# Designing an antibody Fv against an ESAT-6-like protein

The target is an ESAT-6-like protein from Eubacteriales.

Target sequence: MNIKVDLTQLGETIKVYDTAVNDIKTAFSDLDSAINTLKSTDWKSGASRQYFSTYDDSWKQNMIRQQEILEHLKSCLEYARTEYEAVYGKVNTLGQNI

Starting Fv, numbered sequentially along each chain: VH: QVQLQQSDAELVKPGASVKISCKASGYTFVFNEMHWVKQKPEQGLEWIGYINPLNGNTKYNEKFKGKATLTADKSSSTAYMQLNSLTSEDSAVYFCKMHNGRYWGQGTTLTVSS VL: DIVMTQSQKFMSTSLGNRVSVTCKASQNIIKKLAWFQQKPGQSPKTLIYSASNRRSGVPDRFTGSGSGTDFTLTINNVQSEDLAEYFCQQDYWPPLTFGGGTKLEIK

Computed backbone of the complex, before any changes:
Amino acid sequence: MNIKVDLTQLGETIKVYDTAVNDIKTAFSDLDSAINTLKSTDWKSGASRQYFSTYDDSWKQNMIRQQEILEHLKSCLEYARTEYEAVYGKVNTLGQNI
Amino acid sequence: QVQLQQSDAELVKPGASVKISCKASGYTFVFNEMHWVKQKPEQGLEWIGYINPLNGNTKYNEKFKGKATLTADKSSSTAYMQLNSLTSEDSAVYFCKMHNGRYWGQGTTLTVSS
Amino acid sequence: DIVMTQSQKFMSTSLGNRVSVTCKASQNIIKKLAWFQQKPGQSPKTLIYSASNRRSGVPDRFTGSGSGTDFTLTINNVQSEDLAEYFCQQDYWPPLTFGGGTKLEIK
């Protein structure tokens, strides 16, 4: 069985993943800033209180959890690349000594 | 309103260390990496590194590894940069900024002088 | 490292004119580029992020364009308060490097 690992393509995939994670985090930050701006306005009603409570207690907490997951998955990809690079280096070193 | 309030200017002797603070308000601190930037007079801007306040992870420009140490305190929404073994080459204005450069702190001037 | 080049260090123009500040990346950074304005004695201000997205509160006369390696900040109807230095920065891959800056002078 041939296992094909393209370390260059894995590195590029990690860059694309990192870029996408940063875009998602930027969107979360932009939304949070917009909500905070809206909280500072004179929109004070039963509807606005429920909206801000739902955001603070649900949506905001979900966004924090999503960021934790995304950062963890990124770390997993970086770890995998490091392990493949170590194995590839060992194979090349052994072949050269023979 | 998003605000990044940095600590006051510092005058220090060579060989000392300094810790510059950046207090964030107006957004959820853990949603955004805090970046640090160096600017010397008549020179360009240099990226020092960032800290992710959610998990404490850091990334440094290789030029500043060993010089700068980035930390964050979630409870006070404050990021810190410690600069060690100061020399005259470290005299500069230092900025904190949010990721993607949306908001910048006002800058902290560091003067390293005998 | 990704090198960001602003080939013009100085530009001079008159009120009401259109001016274009250019920034070139040494490799494809897709649209991960920001533009900053810095007036003397002040901290930088973000004008444009993600190559073309204007930050809230930035006048419509500032527009960003480009992708890949070639980026442009266009200032239409230049005003006296636009006297500043303009920097680009890539936020695609660390180290997150800046351009050398372009100083805009108003005659």

All structures and binding outcomes here are computed predictions, not laboratory measurements.

## 1. VH L54G/R102S

VH Leu54 rests against target Gln67 and Glu68, while VH Arg102 forms a salt bridge with target Asp30. L54G/R102S, applied to the starting Fv, yields a far looser predicted binder.

The mutant has no reliably modelled pose. Removing packing and a charge pair together is a plausible cause. The starting design remains the incumbent, the best so far.

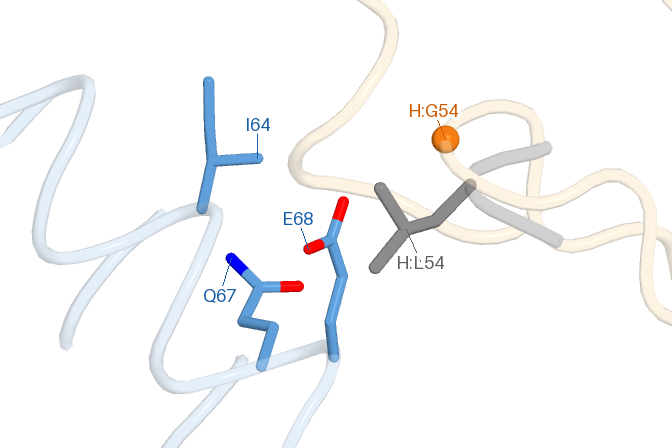
VH L54G beside target Ile64, Gln67 and Glu68, with the old side chain gray, the new one orange and target residues blue. Only one of the repeated predictions is pictured each time, with dashes for its possible hydrogen bonds; the text goes by what most predictions agree on, which may be fewer bonds.

## 2. VH F31V/R102P

VH Phe31 lies against target Phe28, Asp32, Met63, Ile64 and Gln67, and VH Arg102 pairs with target Asp30. With F31V/R102P, predicted binding deteriorates versus the incumbent.

Valine reaches only target Phe28 and Ile64, and proline makes no lasting contact. Either the reduced packing or the missing salt bridge could be responsible.

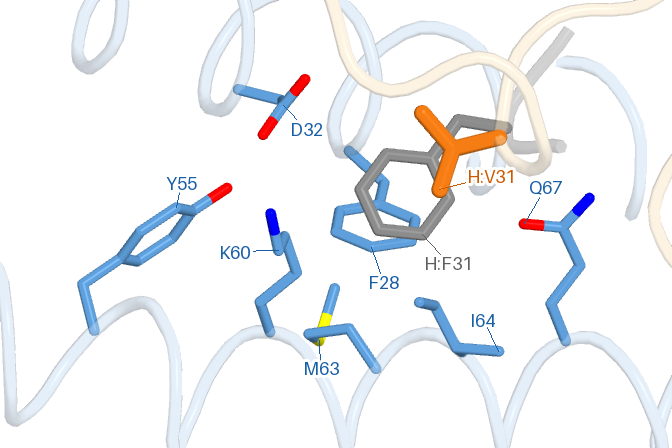
VH F31V among target Phe28, Asp32, Met63, Ile64 and Gln67.

## 3. VH V30L/L54D

VH Val30 touches target Ile64, and VH Leu54 touches target Gln67 and Glu68. Next to the incumbent, this mutant is predicted to bind about equally well, and it is not kept.

VH Leu30 makes a backbone hydrogen bond to target Gln67. VH Asp54 still meets target Glu68 despite their like charges, while VH Asn52 loses its hydrogen bond to target Glu71. Gains and losses may cancel.

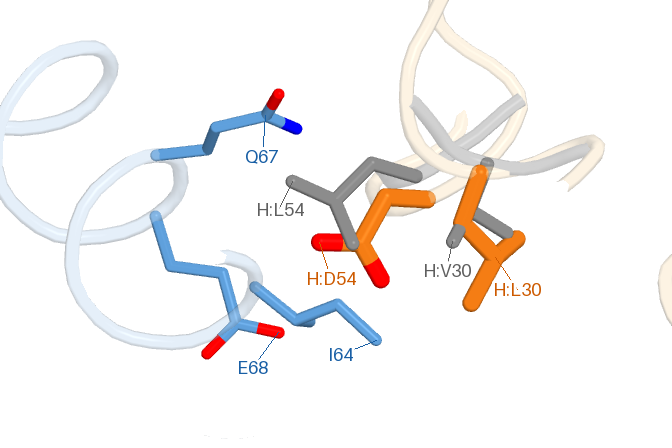
VH V30L/L54D near target Ile64, Gln67 and Glu68.

## 4. VH E33Y/L54R

VH Glu33 pairs with target Lys25 but sits near the like-charged target Glu71. VH Leu54 leans on target Gln67 and Glu68. E33Y/L54R leaves the Fv a stronger predicted binder, and both swaps carry forward.

VH Tyr33 packs against target Lys25, and VH Arg54 forms salt bridges with target Glu68 and Glu71. Removing an acid and adding a base probably suits this acidic patch, though neither swap is tested alone.

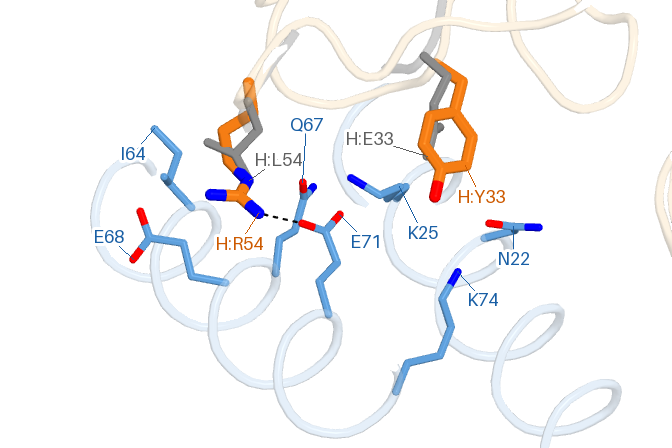
VH E33Y/L54R with target Lys25, Gln67, Glu68 and Glu71.

## 5. VH V30Q/H99F

VH Val30 now only grazes target Ile64 and Gln67, and VH His99 sits against target Asn22. Applied to the incumbent, V30Q/H99F yields a looser predicted binder.

VH Gln30 skims target Gln67. VH Phe99 meets target Thr26 instead of Asn22, while VH Asn100 loses its packing there. The new ring may simply displace a useful neighbour.

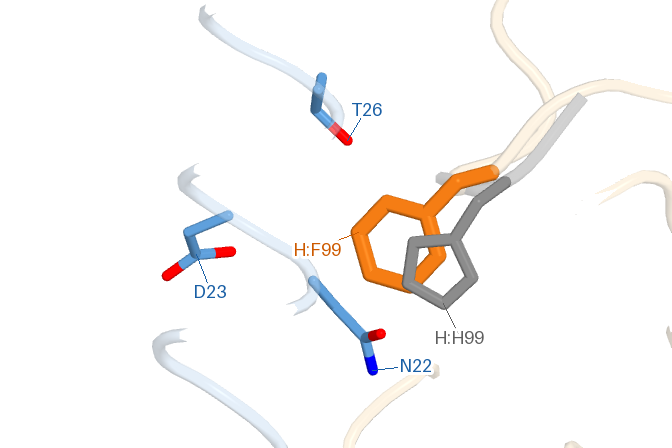
VH H99F beside target Asn22, Asp23 and Thr26.

## 6. VH F31L with VL K32R/S50N

VH Phe31 contacts target Phe28, Ser29, Asp32, Lys60, Met63 and Ile64, with a backbone hydrogen bond to Gln67. VL Lys32 touches target Thr19 and pairs with Asp23, while VL Ser50 has no stable partner. Predicted binding improves over the incumbent, and all three swaps are kept.

VH Leu31 retains target Ser29, Asp32 and the backbone bond. VL Arg32 preserves the lysine's contacts, VL Asn50 brushes target Asp23, and VH Tyr27 gains packing against target Ser33. The contacts do not clearly explain the gain, since leucine touches less than phenylalanine did.

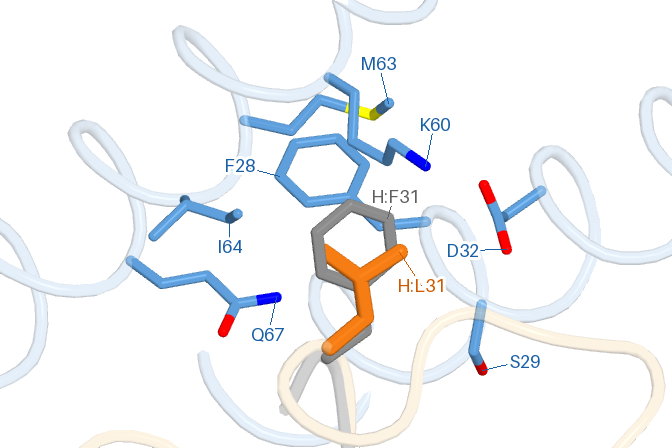
VH F31L among target Phe28, Ser29, Asp32, Ile64 and Gln67.

## 7. VH Y27F/N32H with VL N50P/Y92H

VH Tyr27 touches target Ser33, and VH Asn32 meets target Lys25 while hydrogen bonding to Thr26 and Ser29. VL Asn50 grazes target Asp23, and VL Tyr92 bonds to target Glu12 and lies on Lys15. Next to the incumbent, this mutant is predicted to bind far worse.

No trustworthy pose emerges. Histidine may fit poorly into the hydrogen bonds of VH Asn32, or proline may distort its loop, but the four swaps cannot be separated.

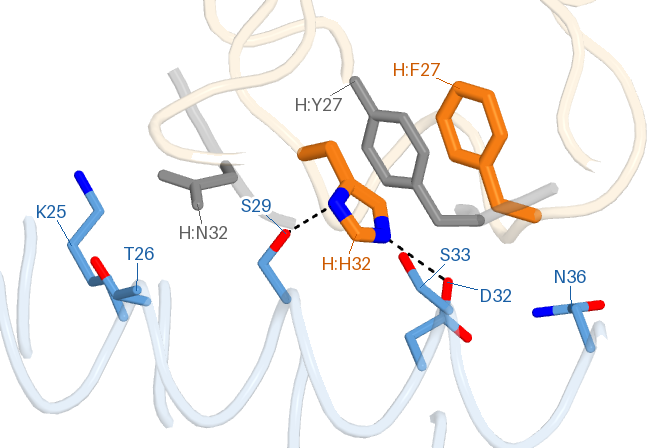
VH Y27F/N32H near target Lys25, Thr26, Ser29 and Ser33.

## 8. VH G26K/Y33L with VL Y92R

VH Gly26 makes a backbone hydrogen bond to target Asn36, VH Tyr33 rests on target Lys25, and VL Tyr92 engages target Glu12 and Lys15. These swaps leave the Fv a much weaker predicted binder.

The pose moves. VH Leu33 still meets target Lys25, but VH Lys26 has no steady partner, VL Arg92 scarcely reaches target Glu12, and VH Tyr27 leaves target Ser33. The Fv seems to lose its grip at both ends of the site.

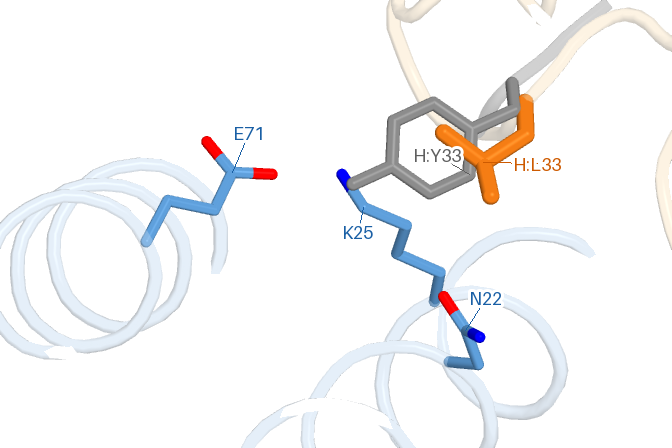
VH Y33L with target Asn22, Lys25 and Glu71.

## 9. VH G26Q/T28R/V30Y/Y33Q

VH Gly26 bonds to target Asn36, and VH Thr28 hydrogen bonds to target Asp32 and Lys60. VH Val30 and Tyr33 touch target Ile64 and Lys25, respectively. Applied together, the swaps yield a far looser predicted binder.

The complex cannot be modelled with confidence. Three larger side chains in one closely fitted loop may crowd the target's helices.

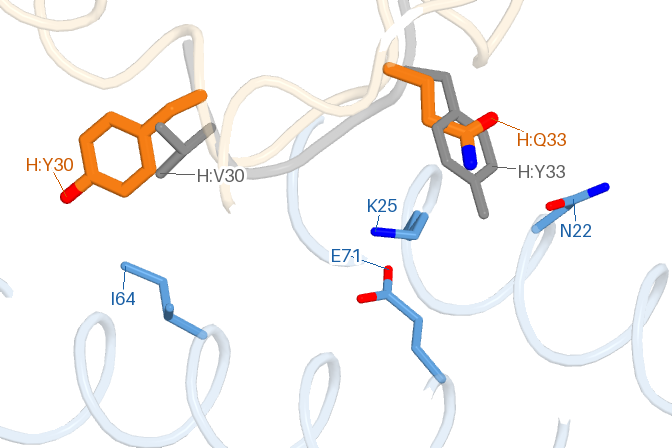
VH V30Y/Y33Q, laid onto the incumbent's pose, near target Lys25, Ile64 and Glu71.

## 10. VH L31K/R54Y with VL R55H

VH Leu31 contacts target Ser29, Asp32 and Gln67. VH Arg54 pairs with target Glu68 and Glu71, and VL Arg55 with target Asp30. Predicted binding deteriorates sharply versus the incumbent.

Without a dependable pose, new contacts are unknown. Losing both arginines probably costs salt bridges, and lysine may bring an unwelcome charge near target Phe28.

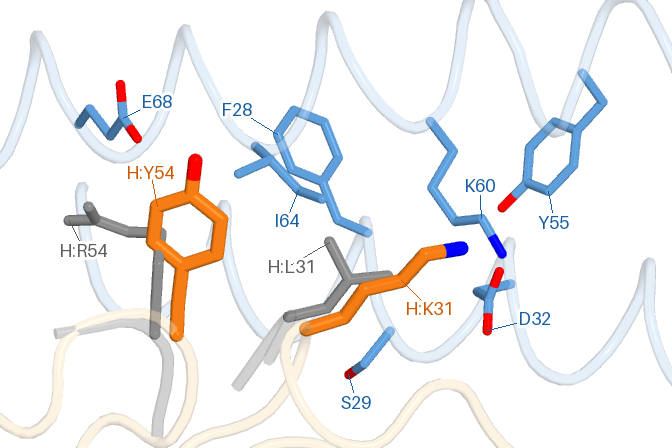
VH L31K/R54Y, overlaid on the incumbent's pose, near target Phe28, Asp32 and Glu68.

## 11. VH Y33D/R54K with VL Y92F/L96Y

VH Tyr33 lies on target Lys25, and VH Arg54 bridges target Glu68 and Glu71. VL Tyr92 engages target Glu12 and Lys15, while VL Leu96 makes no lasting contact. Next to the incumbent, this mutant is predicted to bind better, and it takes over with all four swaps.

VH Asp33 forms a salt bridge with target Lys25. VH Lys54 pairs with target Glu71, hydrogen bonds to Gln67 and touches Glu68. Each also lies near a like charge, but together they plausibly complement the target's neighbouring base and acid. VL Phe92 keeps target Lys15 without the Glu12 bond, and VL Tyr96 skims target Asp18 and Asn22.

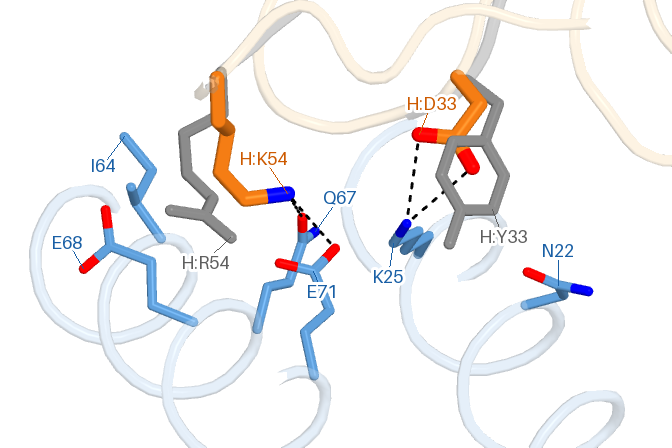
VH Y33D/R54K with target Lys25, Gln67, Glu68 and Glu71.

## 12. VH G26T with VL N50H/F92I/Y96F

VH Gly26 bonds to target Asn36, and VL Phe92 rests on target Lys15. VL Asn50 lightly touches target Asp23, as VL Tyr96 does target Asp18 and Asn22. The swaps leave the Fv a weaker predicted binder.

VH Thr26 adds a backbone bond to target Ser33, and VL His50 hydrogen bonds to target Asp23. However, VL Ile92 loses target Lys15, VL Phe96 disengages, and VH Asn32 loses its bond to target Thr26. These losses apparently outweigh the new bonds.

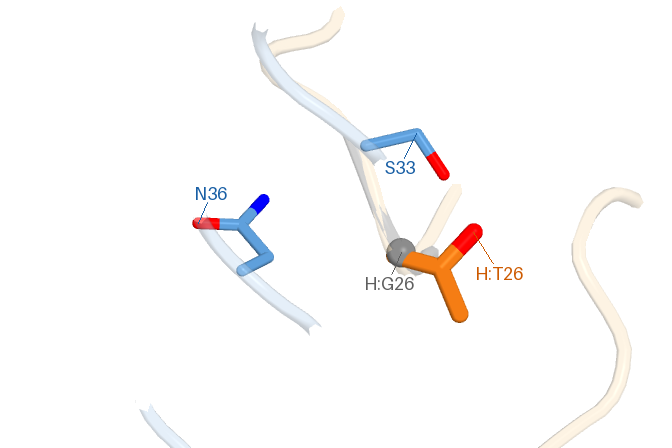
VH G26T beside target Ser33 and Asn36.

## 13. VH N32D/R102I with VL F92L/W93F

VH Asn32 engages target Lys25, Thr26 and Ser29, and VH Arg102 touches target Thr26 and pairs with Asp30. VL Phe92 and Trp93 both meet target Lys15, with the tryptophan also reaching Asp18. Applied to the incumbent, these swaps yield a roughly equivalent predicted binder, which is not adopted.

VH Asp32 makes only glancing contacts, and VH Ile102 no steady ones. VL Leu92 and Phe93 retain target Lys15, and VL Asn50 gains a hydrogen bond to target Asp23. The contacts do not fully explain why so much loss is tolerated.

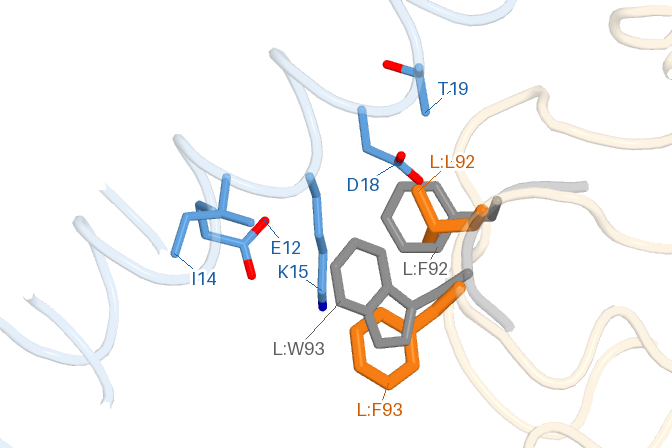
VL F92L/W93F near target Glu12, Lys15 and Asp18.

## 14. VH G26E/L31K/H99Y

VH Gly26 bonds to target Asn36, VH Leu31 contacts target Phe28, Ser29, Asp32 and Gln67, and VH His99 touches target Asn22. With G26E/L31K/H99Y, predicted binding falls far below the incumbent's.

No pose is convincing. As in mutant 10, lysine may be ill suited to a partly hydrophobic patch, although the other two positions have also changed in earlier losing mutants.

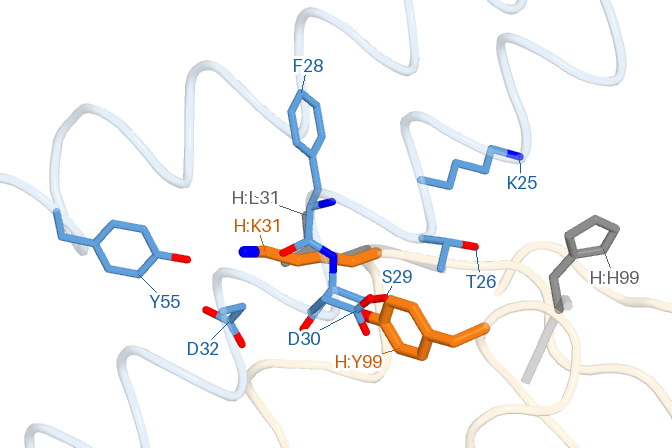
VH L31K/H99Y, placed on the incumbent's pose, near target Thr26, Phe28, Ser29 and Asp32.

## 15. VH N52D with VL R32L

VH Asn52 hydrogen bonds to target Glu71, and VL Arg32 touches target Thr19 and pairs with Asp23. Next to the incumbent, this mutant is predicted to bind worse.

VH Asp52 gains a salt bridge to target Lys25 but faces the like-charged Glu71. VL Leu32 keeps target Thr19 and loses Asp23. The new charge pair probably fails to repay the repulsion and the lost bonds.

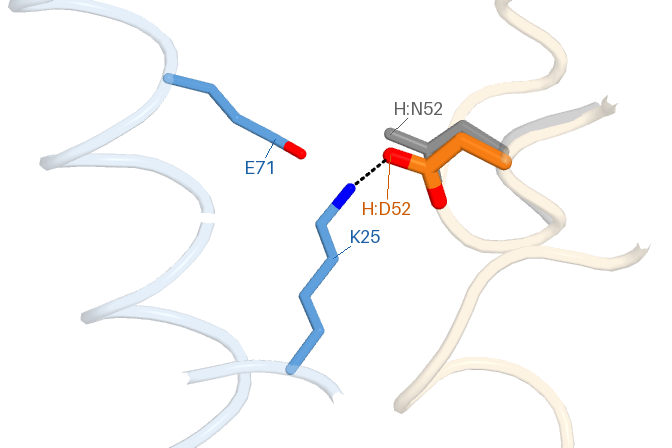
VH N52D with target Lys25 and Glu71.

## 16. VH G26N/D33I/R102Q

VH Gly26 bonds to target Asn36, while VH Asp33 and Arg102 pair with target Lys25 and Asp30, respectively. G26N/D33I/R102Q leaves the Fv a much weaker predicted binder.

Its placement is uncertain. Mutant 13 tolerates losing VH Arg102, so suspicion leans toward the other two swaps, though neither is isolated.

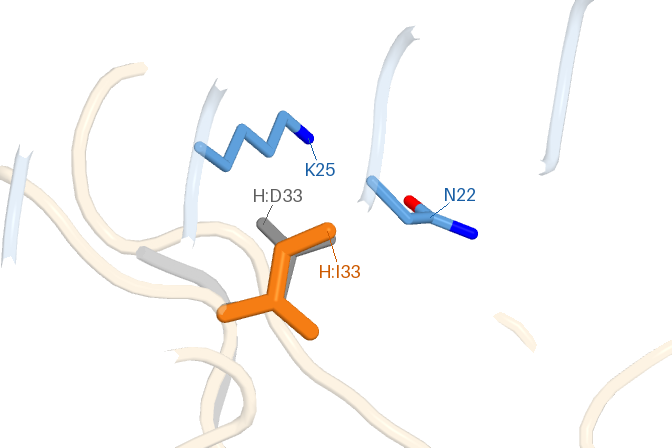
VH D33I, laid onto the incumbent's pose, beside target Asn22 and Lys25.

## What this target wants

The best design is mutant 11, predicted to bind far better than the start. It carries VH F31L/E33D/L54K and VL K32R/S50N/Y92F/L96Y.

Final sequence: VH: QVQLQQSDAELVKPGASVKISCKASGYTFVLNDMHWVKQKPEQGLEWIGYINPKNGNTKYNEKFKGKATLTADKSSSTAYMQLNSLTSEDSAVYFCKMHNGRYWGQGTTLTVSS VL: DIVMTQSQKFMSTSLGNRVSVTCKASQNIIKRLAWFQQKPGQSPKTLIYNASNRRSGVPDRFTGSGSGTDFTLTINNVQSEDLAEYFCQQDFWPPYTFGGGTKLEIK

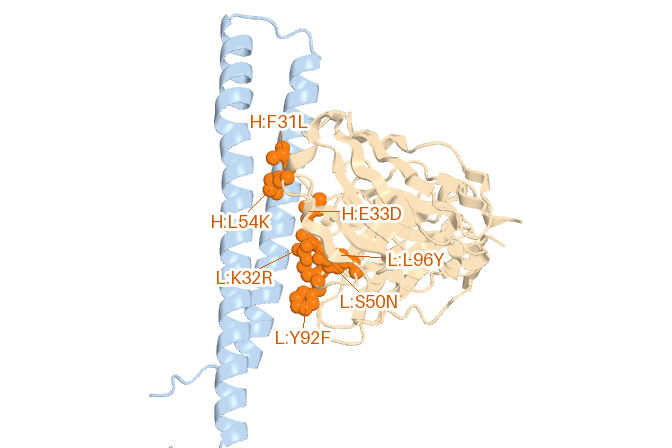
The final complex, with the target pale blue, the binder pale orange and side chains that differ from the start as orange spheres.

Because swaps always come in groups, preferences at single positions are inferences. The predictions favor a close fit along VH 26 to 33, which carries much of the interface: glycine at 26, hydrogen-bonding threonine at 28, and a sizeable hydrophobic residue such as leucine at 31.

They also favor matched charges. VH Asp33 and a base at VH 54 complement target Lys25 and Glu71, with neutral VH Asn52 alongside, and a base at VL 32 pairs with target Asp23. VL 92 and 93 do best with aromatic or other hydrophobic side chains that reach target Lys15. The bridge from VH Arg102 to target Asp30 appears dispensable in at least one combination.

The predictions disfavor combinations that replace VH Gly26, put lysine at VH 31, enlarge VH His99, or place leucine, isoleucine or glutamine at VH 33.